# Reshaping a minibinder against a Spirosomataceae AhpC/TSA domain protein

The target was an alkyl hydroperoxide reductase subunit C/thiol specific antioxidant domain-containing protein from Spirosomataceae, modelled with this sequence: MTEYTVWLFLDPECPICQNYTLPLREMHEEYAGRGVVFRGIYTSPVIKKSEIKAFHKKYKLPFPGEIDKNYTLANRWDATVTPEVVVTSPIGEVLYRGAIDNWYYALGKNRPEPTENYLKNVLDAILAGTPIPKRRTEAIGCLINR

The starting design was an 80-residue minibinder: MRFLERKGELTEEAEEAIEKAIKKIREEAKRGERGYLTVDLKDDKWLFIKYMRERNIFQVQLFDKNIHLEGIFLIKNDEE

Folding the sequences together gives this model.
Amino acid sequence: MTEYTVWLFLDPECPICQNYTLPLREMHEEYAGRGVVFRGIYTSPVIKKSEIKAFHKKYKLPFPGEIDKNYTLANRWDATVTPEVVVTSPIGEVLYRGAIDNWYYALGKNRPEPTENYLKNVLDAILAGTPIPKRRTEAIGCLINR
Amino acid sequence: MRFLERKGELTEEAEEAIEKAIKKIREEAKRGERGYLTVDLKDDKWLFIKYMRERNIFQVQLFDKNIHLEGIFLIKNDEE
């Protein structure tokens, strides 16, 4: 691969994922096509392609979504919640995994607005050719249905 | 209800709503369907309740009207 990949673990029914759709659209608009691609990953034993298509249409998500029915990607990177993000280099090296930002920062808590955007900081560092400041954060969300 | 984790507070109304929802979700899960419900509460608060098959638990999230997460609770599925 010649591009960095942002893998987004999502669930159409998760209220936290629904709340992040606008920030994700905005981030895609800023970074996609600059050596970065976004992919929505739906890890569920029962989700259908039609539900993914409907979710992407309703919330105008501009990136493709695909089913991780056998948990291959979730197990590869120990993804446990939605939304959770993994960023990989063109050769598949994991550069970041964790939360999109600190909007939901602890169990039972969130901020009115995020004060730090972890994914944006990672992507800015990639585009600038500088060290990634945080490579791991804890994501808060809906447990992946296993 | 047997809580495995309890972050936040639940009113009596919310606890009753969770018990009813868990019964309904159990039936959906037995049929291989998605086991989740959204339940409206007073004061524009609401619950998202999801069954986690491999762990045999329910995850409960309490939200206000602005989707601020006010609580997270894990409940053991005690149906035997």

The site consisted mostly of loops. On one side, the target offered acidic D11 and E13 beside a nonpolar patch of P15, I16 and C142. Its segment from G141 to R146 exposed backbone for hydrogen bonding, and another loop ran from Y104 to N110. The binder laid its sheet across this surface, with strands 3 and 4 in the middle and loops reaching the edges.

All structures and outcomes here were computed predictions, not measurements. Each mutant was made from, and compared with, the best design at that point, called the parent.

## The binder loop facing target Y104 and N110

The first mutant combined I to V at position 67 with H to N at position 68, and it was predicted to stabilize the complex. Binder V67 kept the isoleucine's packing against target N19 and its backbone hydrogen bond to target Y104, and it also reached target P15. Where binder H68 had only rested against target N110, the asparagine added a hydrogen bond. Next door, the backbone of binder L69 switched partners from target N110 to G108. The loop may have settled more comfortably, though neither substitution could be credited alone. Both were carried forward.

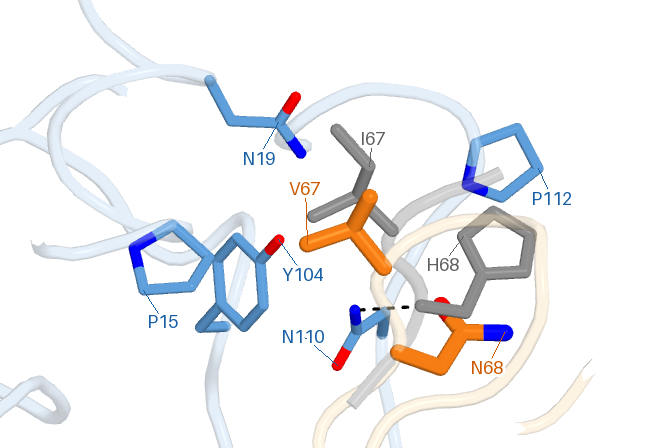
I to V at position 67 and H to N at position 68, with old side chains in gray, new ones in orange, and target P15, N19, Y104, N110 and P112 in blue. Here and below, any dashes link polar atoms that lie close in one sampled model; the text counts only contacts that most of the models share.

With N to E at position 66, predicted binding stayed about where it was. This loop asparagine had only grazed target N19, and the glutamate found no lasting partner, so there was probably little to gain or lose. The parent was kept.

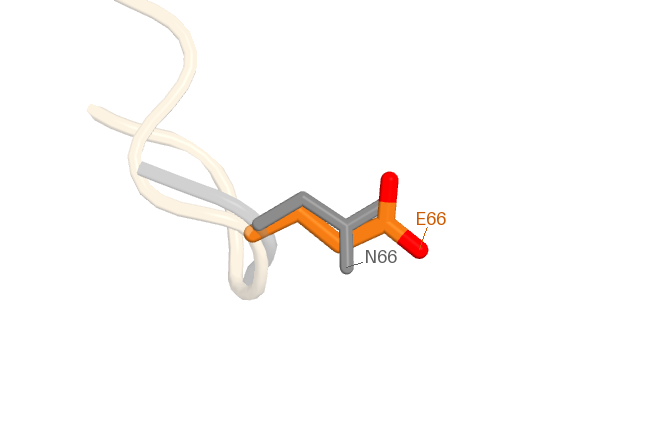
N to E at position 66, with no target residue near enough to draw.

N to T at position 68, together with L to H at position 69, made the binder inferior to the parent in predicted binding. The threonine lost the hydrogen bond to target N110. The histidine stayed against target Y104 but gave up the leucine's packing with target L107, and its backbone bonded to target K109 and N110 instead of G108. Either the lost hydrogen bond or the lost leucine pairing could have been responsible, and neither substitution was kept.

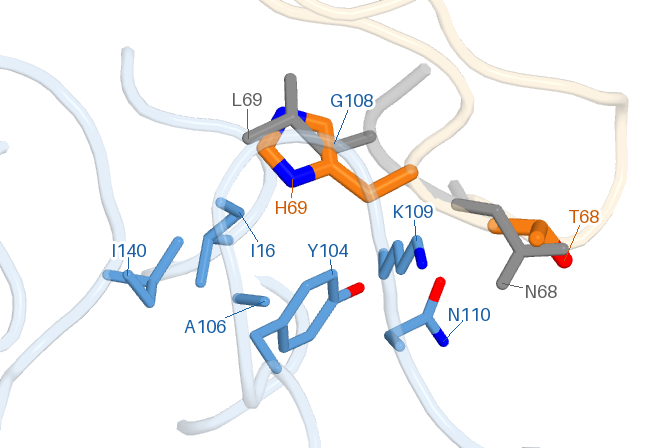
L to H at position 69 and N to T at position 68, near target Y104, G108, K109 and N110.

## Strand 3 and the loop beyond it

K to Y at position 50 and F to M at position 63 were together predicted to destabilize the complex severely. In the parent, binder K50 on strand 3 formed a salt bridge with target D11, while binder F63 on strand 4 covered target P15 and I16. Tyrosine cannot supply that charge, and methionine lacks the flat ring. The mutant could not be placed reliably on the target, so these explanations remained inferences, and it was dropped.

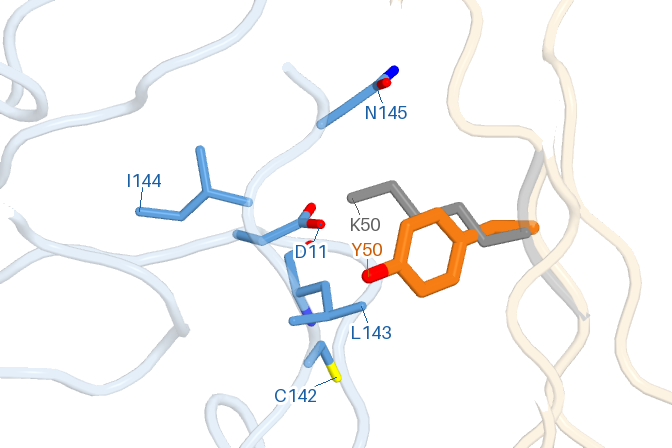
K to Y at position 50, laid onto the parent's pose beside target D11, C142, L143, I144 and N145.

On changing M to W at position 52, predicted binding fell sharply. The methionine, further along strand 3, had lain against target L143 and N145. A rigid indole may have been too bulky for a place that suited a flexible chain, but there was no trustworthy pose in which to check. The parent stood.

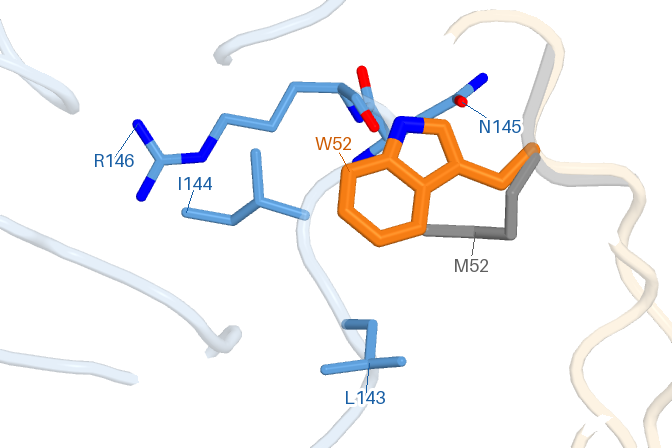
M to W at position 52, laid onto the parent's pose beside target L143, I144, N145 and R146.

E to N at position 54 gave a binder predicted to be superior to the parent. The glutamate, in the loop after strand 3, had simply leaned on target R146. The asparagine kept that contact and added hydrogen bonds to target Y71 and N145, the latter involving backbone on both chains. A short, neutral amide can donate as well as accept hydrogen bonds, which plausibly suited this edge. This mutant became the parent.

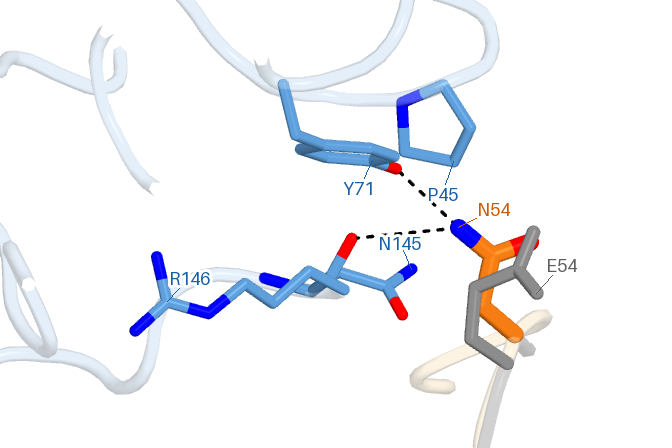
E to N at position 54, with target P45, Y71, N145 and R146.

F to A at position 48, paired with E to S at position 70, strongly destabilized the modelled complex. Binder F48 on strand 3 had spread over target E13, C14 and P15, whereas alanine scarcely reached the proline. Binder position 70, on strand 5, was marginal before and after. The missing ring was therefore the likelier cause, although the pair did not isolate it. Both substitutions were discarded.

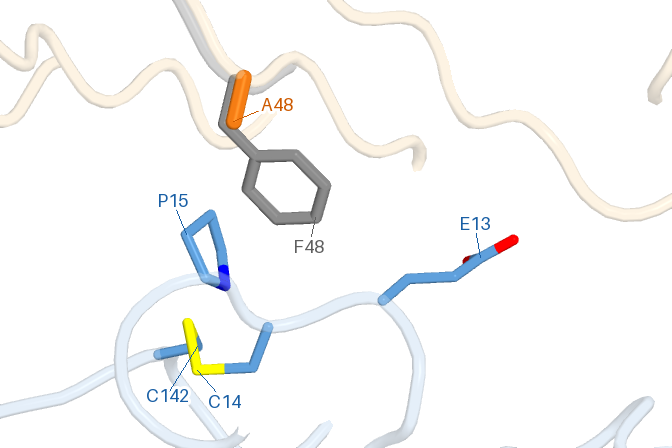
F to A at position 48, with target E13, C14, P15 and C142.

With M to Y at position 52, predicted binding went up. The tyrosine preserved the packing against target L143 and N145 and added a hydrogen bond to the backbone of that leucine. Tryptophan's result had thus not ruled out aromatics: the smaller ring apparently fitted, and its hydroxyl found a partner. The tyrosine passed into the parent.

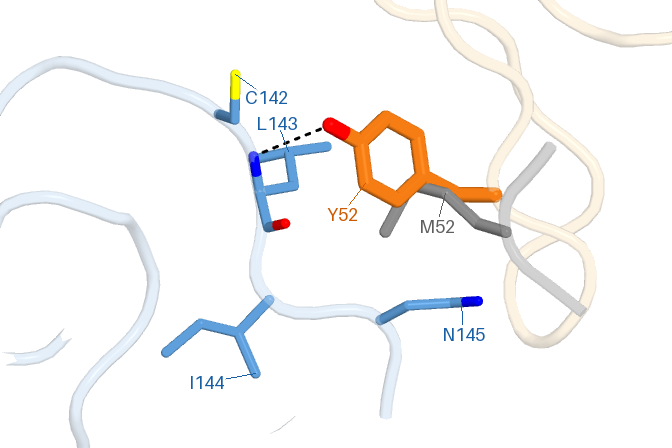
M to Y at position 52, with target C142, L143, I144 and N145.

## The sheet over target D11, E13 and P15

Y to F at position 36 with K to V at position 50 left the binder far inferior to the parent in predicted binding. On strand 2, phenylalanine lay against target E13 much as tyrosine had. Valine, however, made no persistent contact, whereas this parent's lysine had formed salt bridges with target D11 and E13. Binder N54 also lost its hydrogen bonds to target N145. Removing the positive charge seemed the main cost, and the mutant was set aside.

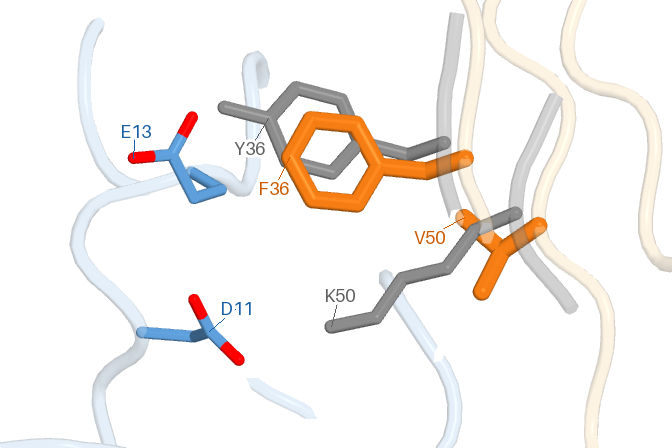
K to V at position 50 and Y to F at position 36, with target D11 and E13.

F to H at position 48, made alone, was predicted to destabilize the complex greatly. Histidine still met target P15 but lost the phenylalanine's contacts with target E13 and C142. As with alanine, the result suggested that this patch needed a broad nonpolar face, which a smaller, polar ring could not provide. The phenylalanine stayed.

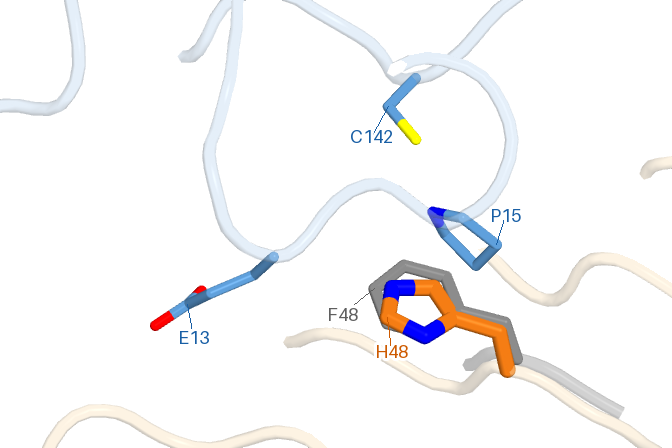
F to H at position 48, with target E13, P15 and C142.

## The flanking loops and adjoining strands

The next mutant carried R to I at position 34, N to D at position 54, Q to N at position 59 and Q to R at position 61, and predicted binding dropped steeply. In the parent, binder loop residue R34 had paired with target E51 and bonded to the backbone of target V46. Binder N54 and Q59 had bonded to the target backbone at N145 and G141, respectively, while binder Q61 only brushed the surface. Several polar interactions were thus at risk, but without a dependable pose the loss could not be traced to any of them. The parent was retained.

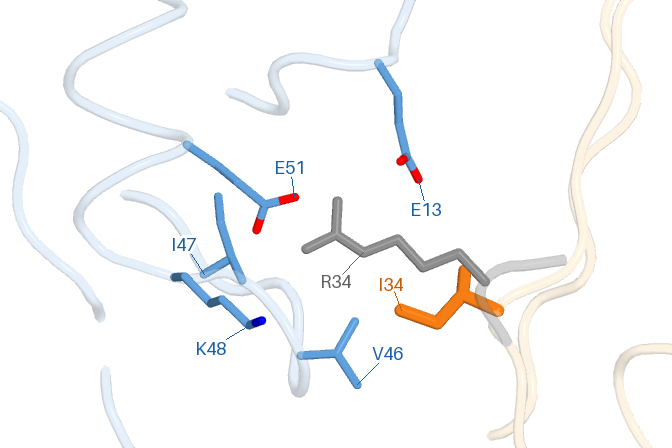
R to I at position 34, laid onto the parent's pose beside target E13, V46, I47, K48 and E51.

Y to V at position 52, R to P at position 53, E to Y at position 70 and E to N at position 80 together made the binder superior to the parent in predicted binding. Valine gave up the tyrosine's hydrogen bond but still packed against target L143 and N145. Proline settled onto target N145, which arginine had only skimmed, and the new binder Y70 lay against target G108. Binder position 80 had no steady contact either way.

On strand 4, binder Q59 and Q61 gained hydrogen bonds to the target backbone at L143 and G141, respectively. A compact valine and a stiffer loop may have let the sheet seat more closely, but no substitution was isolated. All four were carried forward.

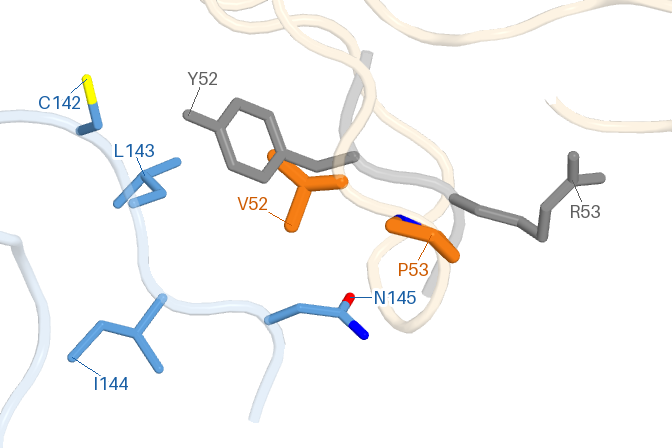
Y to V at position 52 and R to P at position 53, with target C142, L143, I144 and N145.

Combining V to S at position 52, I to E at position 57, V to W at position 67 and G to Y at position 71 heavily destabilized the computed complex. The parent's valines had packed against target L143 and N145 and against target N19, respectively, while binder I57 and G71 lay at the fringes of target L143 and L107. Polar groups near a leucine, or large rings replacing small residues, could each have hurt. No reliable pose emerged to distinguish them, and the mutant was dropped.

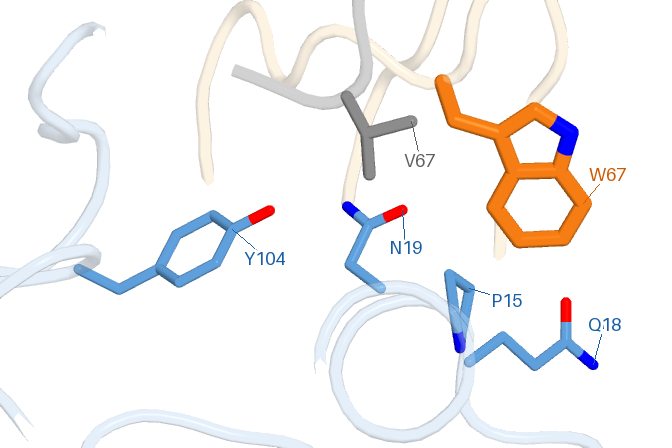
V to W at position 67, with target P15, Q18, N19 and Y104.

When Y to E at position 70 restored the original residue, predicted binding stayed roughly level. The tyrosine's packing against target G108 dwindled to a glancing contact, so that ring probably explained little of the earlier four-substitution gain. The parent kept its tyrosine.

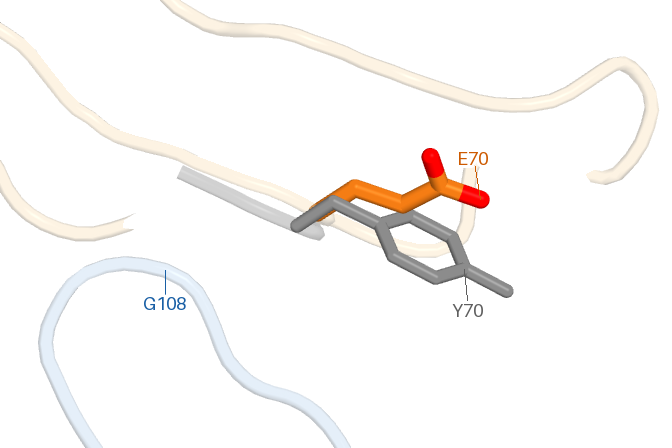
Y to E at position 70, with target G108.

## The sheet face and helix 1

G to A at position 32, Y to L at position 36, F to E at position 48 and K to E at position 50 produced a binder predicted to be far inferior to the parent. The loop glycine had hardly touched target V46, and leucine preserved the tyrosine's contact with target E13. The glutamates, however, put binder E48 beside target E13 and binder E50 beside target D11. Repulsion in place of ring packing and a salt bridge was the likely explanation, and none of these substitutions was kept.

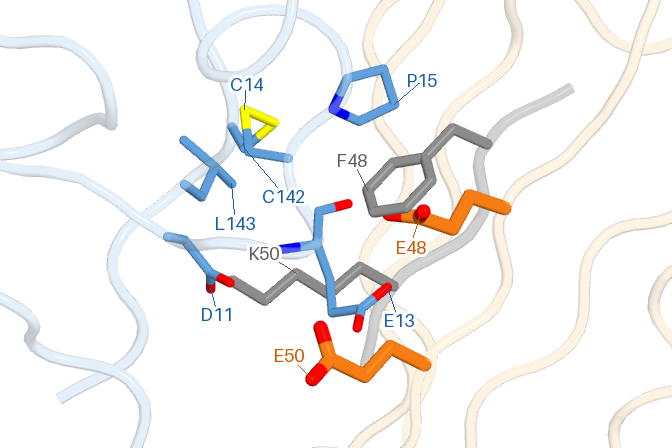
F to E at position 48 and K to E at position 50, with target D11, E13, C14, P15, C142 and L143.

E to L at position 15 left the predicted stability of the complex essentially unchanged. This binder position lay on helix 1, where neither side chain made a sustained contact with the target. The parent remained in place.

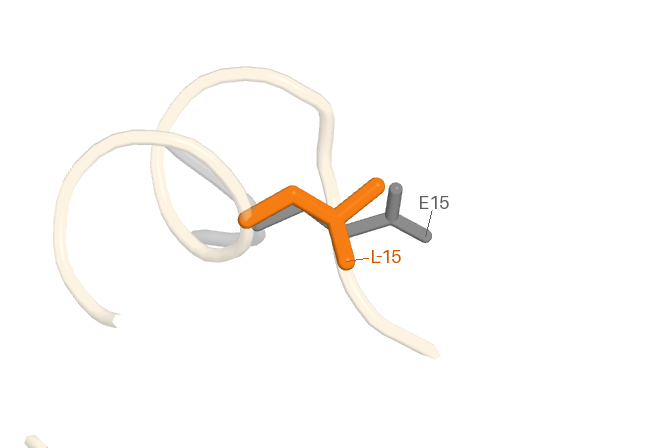
E to L at position 15, with no target residue near enough to draw.

## The whole interface

The best design came from the twelfth mutant. It differed from the start by carrying V52, P53, N54, V67, N68, Y70 and N80, and it was predicted to bind far better, with a confidently modelled interface.

Its sequence was: MRFLERKGELTEEAEEAIEKAIKKIREEAKRGERGYLTVDLKDDKWLFIKYVPNRNIFQVQLFDKNVNLYGIFLIKNDEN

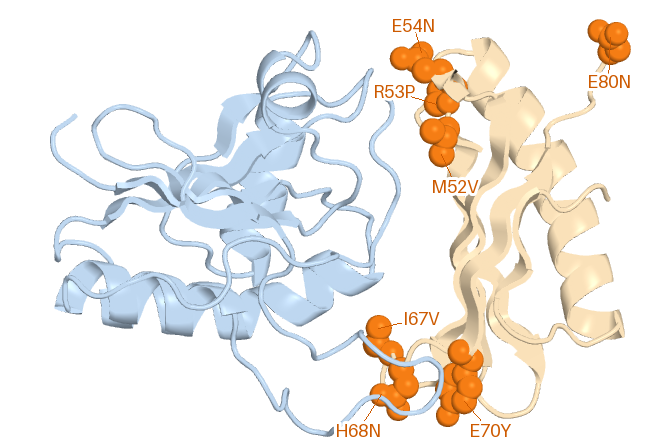
The final complex, with the target in pale blue, the binder in pale orange and side chains that differ from the start as orange spheres.

The predictions favored a large nonpolar ring at binder position 48, over target E13, P15 and C142, and a positive charge at binder position 50, facing target D11. The ring was tested alone. The case for lysine rested on combined substitutions, although every mutant lacking it fared far worse. Around them, binder Y36, W46 and F63 supplied aromatic packing, and binder R34 paired with target E13 and E51, but their separate contributions were not established.

Along the target's G141 to N145 segment, the favored design used amides to bond to exposed backbone: asparagine at binder position 54 and, with less direct support, glutamines at 59 and 61. Binder position 52 accommodated methionine, tyrosine or, alongside proline at 53, valine. At the other edge, the predictions favored binder V67, N68 and L69 against target N19, N110 and L107, respectively, while binder positions 15, 66 and 70 were indifferent to the single substitutions tried. They argued against tryptophan at binder position 52, small or polar residues at 48, loss of the charge at 50, and acidic side chains facing target D11 and E13.